# Shaping a helical minibinder against a PF06114 domain protein

The starting design is a 73-residue, three-helix minibinder that lays its first two helices against a largely helical surface of its target, a PF06114 domain protein. None of these binders has been made or assayed, so the structures and the effects on binding are all predictions.

Target sequence: MESLELKDKVNILGTEYSIKRQKEKETPKLEHADGICEFYSKEIVIDDFEPIPRTVANPNLYKKKVLRHEIVHAFLYESGLDVNSEWARNEEIVDWIALQAPKLQKAFEEAGCL

Starting binder: GKSSLFGKQFEKFMKDLRKLQREAKESEDEEEREAIRFLLILLAAFFEQKAAKSGNKEQLKEAREFLQEIFSD

Backbone model:
Amino acid sequence: MESLELKDKVNILGTEYSIKRQKEKETPKLEHADGICEFYSKEIVIDDFEPIPRTVANPNLYKKKVLRHEIVHAFLYESGLDVNSEWARNEEIVDWIALQAPKLQKAFEEAGCL
Amino acid sequence: GKSSLFGKQFEKFMKDLRKLQREAKESEDEEEREAIRFLLILLAAFFEQKAAKSGNKEQLKEAREFLQEIFSD
């Protein structure tokens, strides 16, 4: 039971972004990236790739992580950090947050401090 | 190799986070303030783990002080 259920939109600091699942032939920019965030059109696109044996052990978890990565980019942009700060475009920072944020959120919820 | 931009931009990183914290406190939108607070926690946690791994005690102290300020609000 590994169906992927992503929402089609998300609010980021007061700005609504659409979330779309597309394949490379529908969105050529996905040739070089598993996800993209278009700040001016307020659009996030996730590569809806088909799993190939021996490539990705859990594609749905990976696609969720890709979405979190793009959402972090959107947050950094909408907060004003991206425009003014080179570090806010750093993929290492964004990827770290995408990997750690669910763990941190879960810990806060368990401790009752959200 | 890959150089860490974080290590070269420590002061700007912390200055930007503190500026965003101040701006968020002035926002009329509670949900926006809480979203920015969570973003700041994540950014500061990233900085803390990098400072800890590098052994930079002064950067580690600054990251921890910033986190303490956020949790005190």

On binder helix 1, Phe13, Asp16 and Leu17 gather around the target's Trp87, while Leu20 rests against the target's Ser79 and Leu81. Binder helix 2 runs along a hydrophobic stretch, presenting Leu39, Leu42, Leu43 and Phe46 to target residues that include Leu76, Ile93, Trp96 and Ile97. Further along, the binder's Lys50 forms a salt bridge with the target's Glu92.

Each step makes substitutions in the best design so far, called the reference, and is judged against it.

## Around the target's Leu13, Phe75 and Leu81

Step 1 is I36Q/L39A, in helix 2, where Ile36 contacts the target's Leu13 and Leu39 its Leu76. Predicted affinity falls, and the starting design remains the reference. Gln36 still reaches Leu13 and both new residues meet the target's Phe75, but Ala39 loses Leu76 and several helix 1 contacts disappear. Alanine may leave a hollow and glutamine may be too polar here, though their effects cannot be separated.

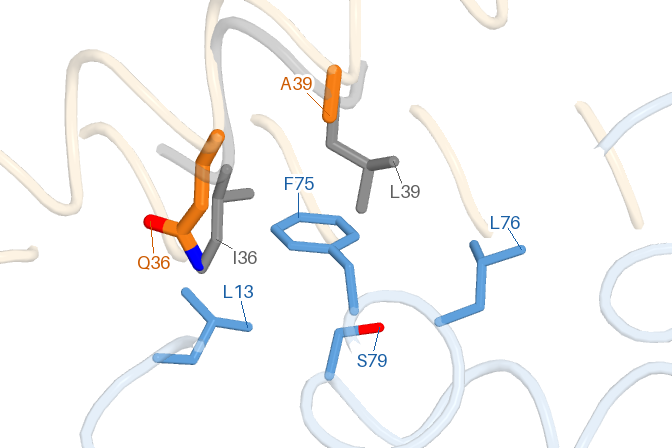
I36Q/L39A beside target Leu13, Phe75, Leu76 and Ser79, with old side chains in gray, new ones in orange and target residues in blue. The close-ups each come from a single predicted structure, whose polar contacts are dashed; the text goes by what most predictions agree on, which may be fewer bonds.

Step 2 makes D16W/L20T in helix 1. Asp16 hydrogen-bonds to the target's Ser85 and Trp87, and Leu20 covers its Ser79 and Leu81. The pair is predicted to destabilize the complex severely and is discarded. The binder can no longer be placed reliably, so there are no new contacts to inspect. Tryptophan cannot accept hydrogen bonds as a carboxylate does, and threonine offers less nonpolar surface than leucine, so either could be responsible.

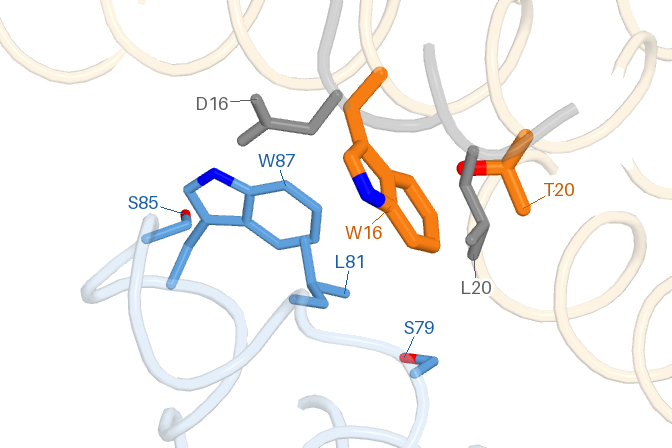
D16W/L20T with target Ser79, Leu81, Ser85 and Trp87.

Step 3, L20I/F46K, changes the same leucine together with binder Phe46, whose ring lies against the target's Glu92, Ile93 and Trp96. Predicted binding is greatly reduced, with no trustworthy bound arrangement, and the reference stands. Although lysine could in principle pair with Glu92, it probably makes a poor replacement for a ring between hydrophobic neighbours. The altered branching at position 20 may add to the cost.

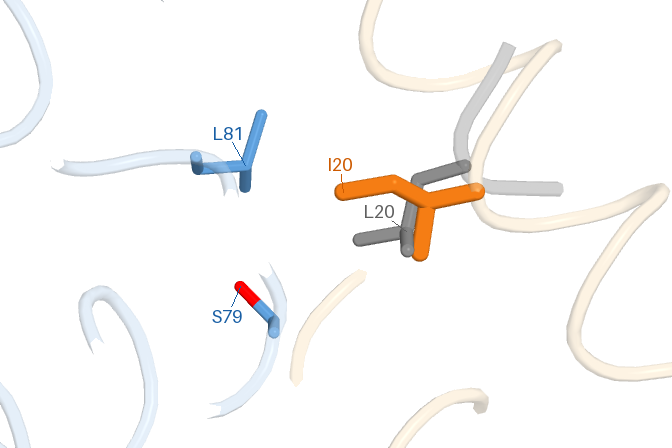
L20I next to target Ser79 and Leu81.

In step 4, L5V/A35M, binder Leu5 has no consistent partner and Ala35 only grazes the target's Leu13 and Phe75. The modelled interface deteriorates, so neither substitution is kept. Met35 does settle against Phe75, while binder Lys12 loses its hydrogen bond to the backbone of target Asn84. The longer side chain may nudge the binder out of position, but a cost from valine, a weaker helix former, is also possible.

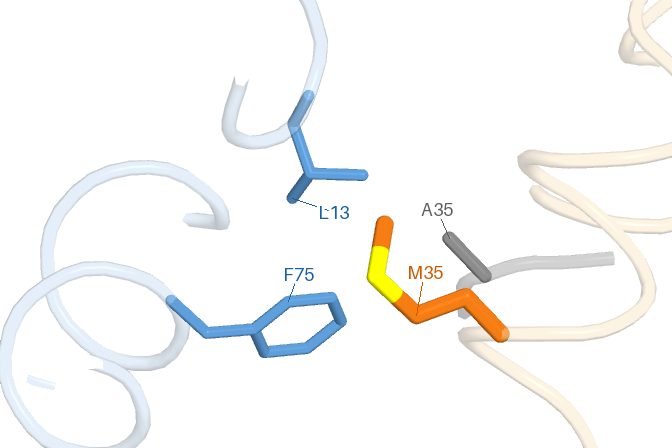
A35M alongside target Leu13 and Phe75.

Step 5 makes I36Y alone, replacing the isoleucine that leans on the target's Leu13. It is predicted to destabilize the complex and is dropped. Tyrosine keeps that contact without finding another, and in helix 1 Lys12 and Leu20 let go of the target's Asn84 and Ser79, respectively. A bulky ring here seems to disturb how the neighbouring helix sits.

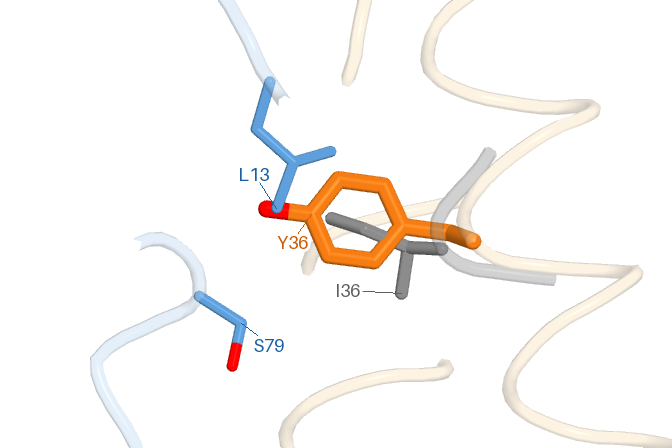
I36Y with target Leu13 and Ser79.

Step 6 is E32I, one turn earlier on helix 2, where Glu32 just brushes the target's Leu13. Predicted affinity rises, and this design becomes the reference. Ile32 makes full contact with Leu13, with no contact changes elsewhere. The likely explanation is that an exposed leucine is better covered by a hydrocarbon side chain than by a carboxylate, which prefers to stay in water.

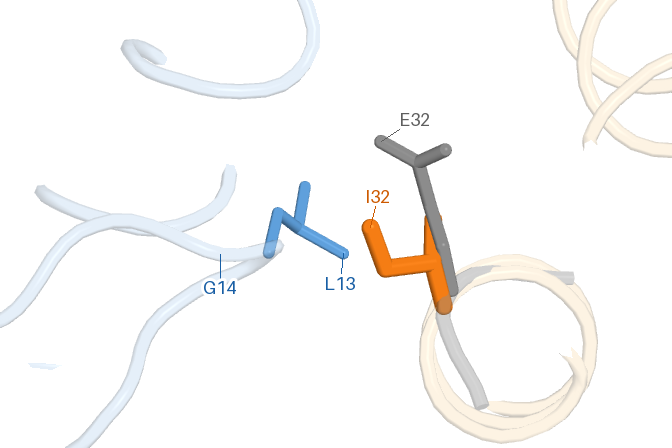
E32I near target Leu13 and Gly14.

## The target's tryptophans and the binder's third helix

Step 7, Q49V/F71P, replaces binder Gln49, which lies against the target's Trp96, and Phe71, which reaches from helix 3 to the target's Phe108. The modelled interface deteriorates sharply, and the pair is rejected. No dependable placement emerges. Proline is the stronger suspect, since it removes an aromatic contact and lacks the backbone NH used in helical hydrogen bonding, but valine may contribute.

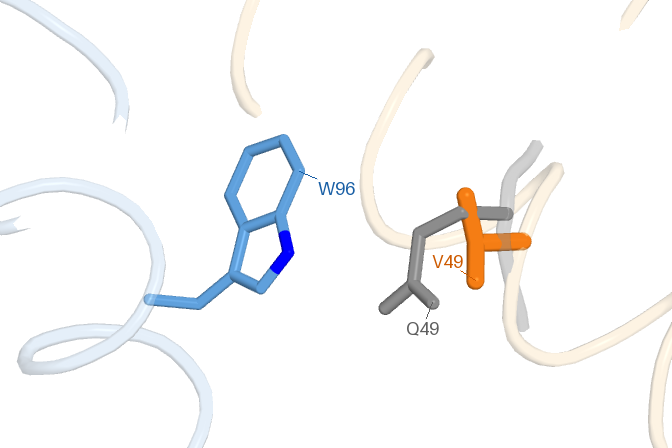
Q49V beside target Trp96.

Step 8 tries L5A/D16T. In the current reference, binder Leu5 skims the target's Asn90 and Glu92, and Asp16 holds its hydrogen bonds to target Ser85 and Trp87. Predicted affinity falls steeply, leaving the bound geometry uncertain and the reference in place. Threonine is polar, but its hydroxyl probably cannot reproduce the reach and geometry of the carboxylate. How much Ala5 matters is unresolved.

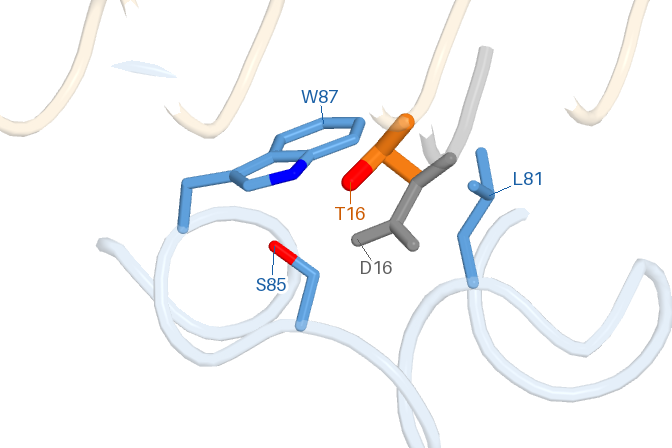
D16T among target Leu81, Ser85 and Trp87.

With F46Y, step 9 adds a hydroxyl to the binder ring that meets the target's Glu92, Ile93 and Trp96. Predicted binding is essentially unchanged, so phenylalanine stays. Tyr46 retains Ile93 and Trp96 and forms a hydrogen bond to Glu92. That bond may only repay the cost of taking both polar groups out of water.

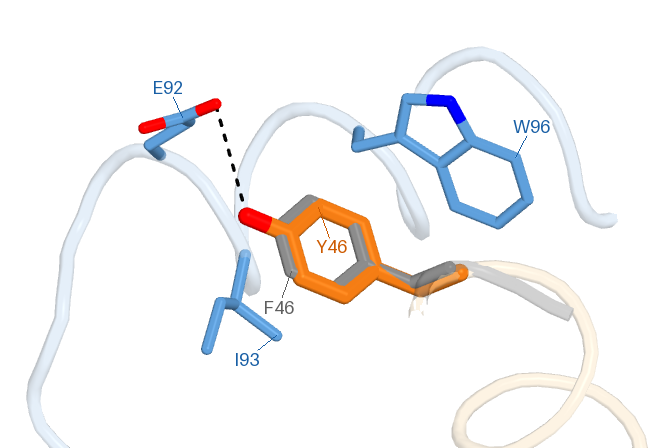
F46Y with target Glu92, Ile93 and Trp96.

Step 10, L60A, shortens a helix 3 residue that has no persistent contact with the target. The substitution is predicted to destabilize the complex strongly and is not carried forward. Ala60 has no steady partner either. Binder Phe47 picks up the target's Ile93 and Gln49 loses its Trp96, shifts that hardly explain so large an effect. Leu60 may instead support the binder's own fold, holding the contact helices in position.

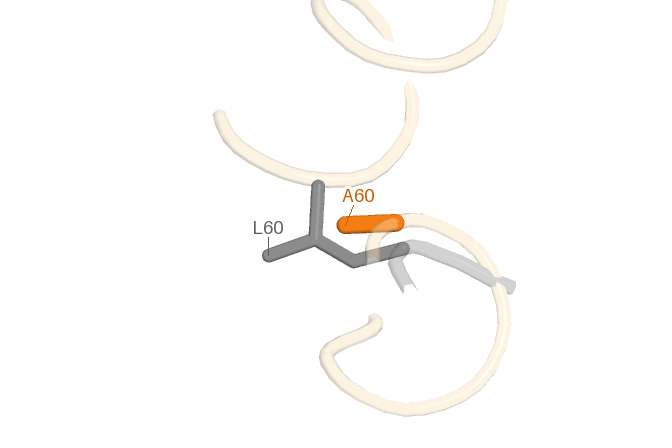
L60A, with no target residue near enough to be drawn.

## The hydrophobic stretch from the target's Leu76 to Phe108

Step 11 puts L42Y/L43F in the middle of helix 2. Leu42 sits against the target's Ile97, Ala101 and Leu104, and Leu43 against its Leu76, Trp87 and Ile97. Predicted affinity falls a long way, and both leucines are retained. The rings keep all those partners, and Tyr42 even hydrogen-bonds to target Gln105, but binder Leu20 comes away from target Ser79 and Leu81. Extra bulk in the centre plausibly props part of helix 1 off the surface.

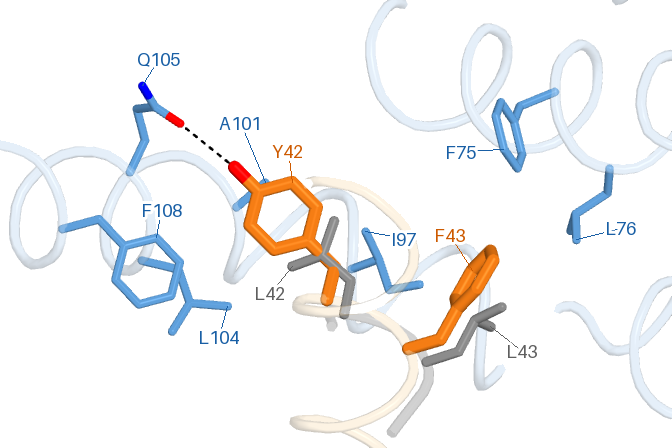
L42Y/L43F amid target Phe75, Leu76, Ile97, Ala101, Leu104, Gln105 and Phe108.

Step 12 is L39I. Binder Leu39 now makes only light contact with the target's Phe75, Leu76, Ser79 and Leu81. Predicted binding is reduced, so the reference holds. Ile39 engages Phe75 more closely, but binder Leu43 loses target Leu76 and Gln49 loses target Trp96, even as Phe38 and Leu42 gain partners. Since the two isomers are similarly hydrophobic, shape is the likely issue: isoleucine branches closer to the backbone.

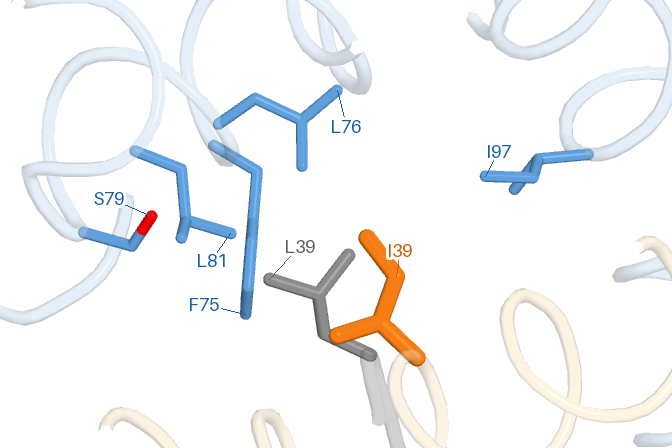
L39I surrounded by target Phe75, Leu76, Ser79, Leu81 and Ile97.

Step 13 combines L5Y/F38W. Binder Leu5 is at the fringe of the target's Asn90 and Glu92, while Phe38 contacts its Gln105 and Phe108. Together they are predicted to stabilize the complex, and both enter the reference. Trp38 keeps Phe108 and extends to target Leu114, and Tyr5 lightly touches target Glu86, Trp87 and Asn90. Binder Phe6 gains Asn90 and Glu92, and Phe47 gains target Ile93, although Leu42 gives up target Leu104. The benefit could come from the broader indole, a better seated start to helix 1, or both.

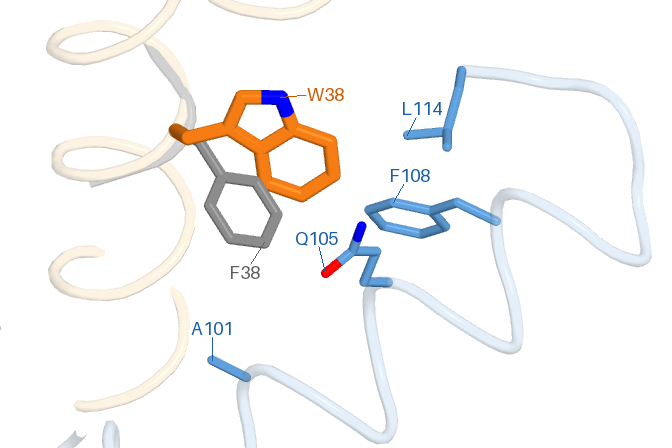
F38W with target Ala101, Gln105, Phe108 and Leu114.

## The patches at the target's Trp87 and Leu13

Step 14 is F6L/D16N. Binder Phe6 lies across the target's Asn90, Glu92 and Ile93, and Asp16 still bonds to its Ser85 and Trp87. There is a large fall in predicted affinity, and the pair is set aside. Leu6 has no lasting contact, Asn16 merely grazes target Leu81, and binder Leu17 and Leu43 both lose Trp87. Even a similarly sized amide apparently fails to stand in for the carboxylate, though removing the Phe6 ring could also loosen this region.

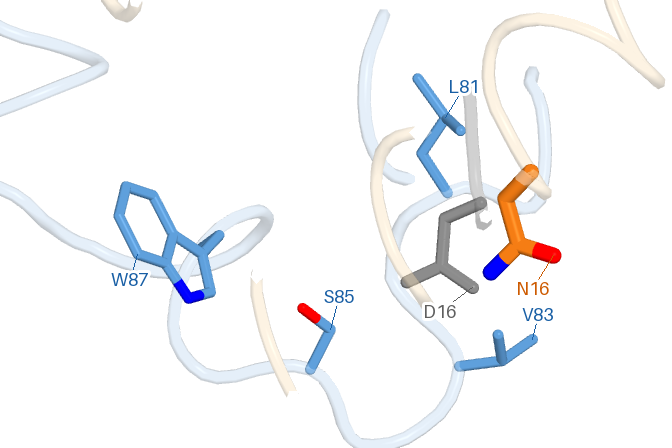
D16N near target Leu81, Val83, Ser85 and Trp87.

In step 15, I36V trims a carbon from a binder side chain resting on the target's Leu13. Predicted affinity stays about level, and isoleucine is kept. Valine preserves the contact. Taken with the glutamine and tyrosine variants, this suggests that a compact nonpolar residue is what suits the position.

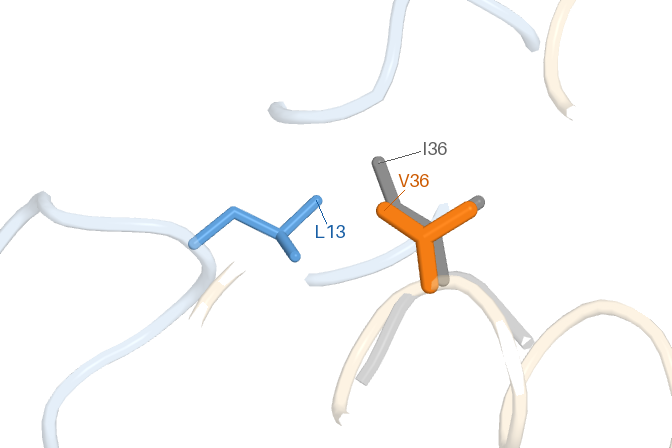
I36V beside target Leu13.

Step 16 makes F13M/A35G. The binder's Phe13 contacts the target's Trp87, and Ala35 is just within reach of the target's Leu13 and Phe75. The modelled interface improves, making this the new reference. Met13 and Gly35 have much the same contacts as their predecessors, but binder Tyr5 now settles onto Trp87, and Phe47 moves there from target Ile93. Flexible methionine may make room for those rings, or glycine may allow a closer approach despite its usual cost in a helix. Neither is tested alone.

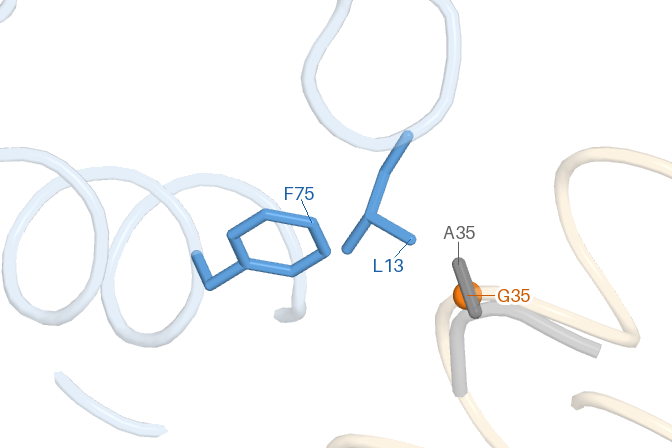
A35G with target Leu13 and Phe75.

## The rim near the target's Trp96

Step 17, K19G/A45L, changes binder Lys19, which has no regular target partner, and Ala45, which sits against the target's Trp96. Predicted binding is about the same, and the substitutions are not adopted. Gly19 remains unengaged, Leu45 adds target Leu104 while keeping Trp96, and binder Phe47 regains target Ile93. Either the added contacts are worth little, or a glycine within helix 1 cancels their benefit.

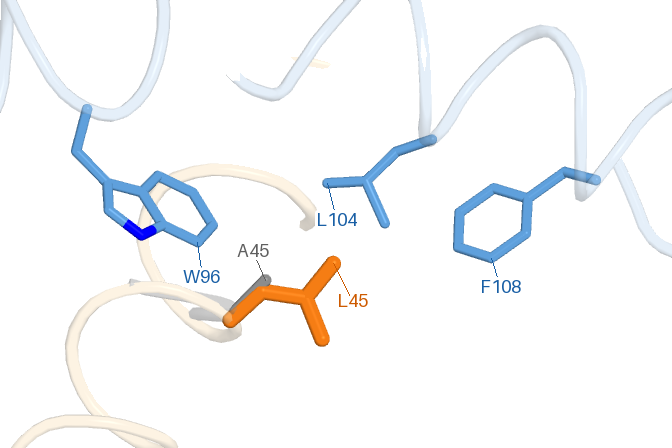
A45L alongside target Trp96, Leu104 and Phe108.

Step 18 is S27E/Q49M. Ser27 lies in a binder loop without a stable target contact, and Gln49 rests on the target's Trp96. The modelled interface neither improves nor deteriorates appreciably, so the reference is retained. Glu27 finds no partner, Met49 keeps Trp96, and binder Ile32 picks up target Gly14. Glutamine and methionine may be equivalent here because both can lay a long side chain along the indole.

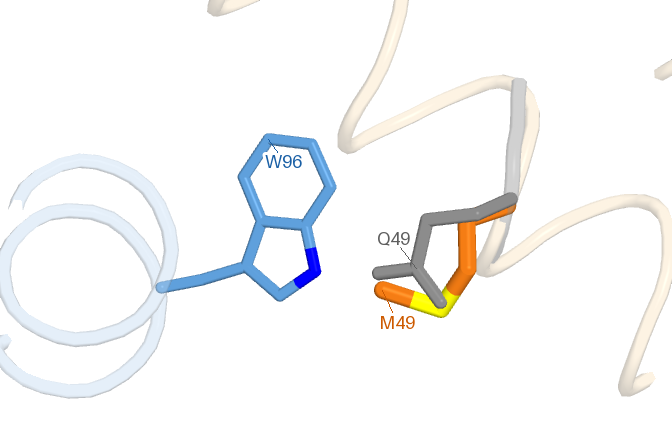
Q49M next to target Trp96.

## The interface as a whole

The best design is the one from step 16, carrying L5Y/F13M/E32I/A35G/F38W. Its predicted binding is greatly improved over the start, and its interface is modelled with confidence.

Final binder: GKSSYFGKQFEKMMKDLRKLQREAKESEDEEIREGIRWLLILLAAFFEQKAAKSGNKEQLKEAREFLQEIFSD

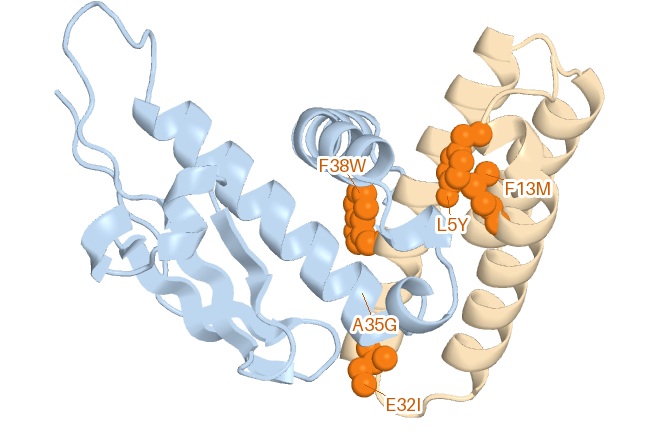
The whole final complex, with the target in pale blue, the binder in pale orange and the side chains that differ from the start as orange spheres.

The predictions favor a binder that encloses the target's Trp87. Binder Asp16 supplies hydrogen bonds to it and to target Ser85, while Tyr5, Met13, Leu17, Leu43 and Phe47 provide nonpolar surroundings. Binder Phe6 and Leu20 hold helix 1 down on either side. Every replacement of Asp16 fares much worse, though each comes with a second substitution.

Along binder helix 2, the models prefer leucines at 39, 42 and 43, and phenylalanine or tyrosine at 46, near the salt bridge from Lys50 to target Glu92. The target's Leu13 is best served by isoleucine at 32, the only gain traced to a single substitution, and isoleucine or valine at 36. In the favored design, position 35 is small, and binder Trp38 and Phe71 cover the target's Phe108. Binder positions 45 and 49 appear more tolerant, accepting leucine and methionine, respectively.

The predictions argue against aromatic bulk at 36 or at 42 and 43 together, and against shrinking the binder's Leu60 to alanine. From paired substitutions, they also caution against a charge at 46 and a proline at 71. Above all, they favor side chains that extend nonpolar contact at the edges while leaving both contact helices seated.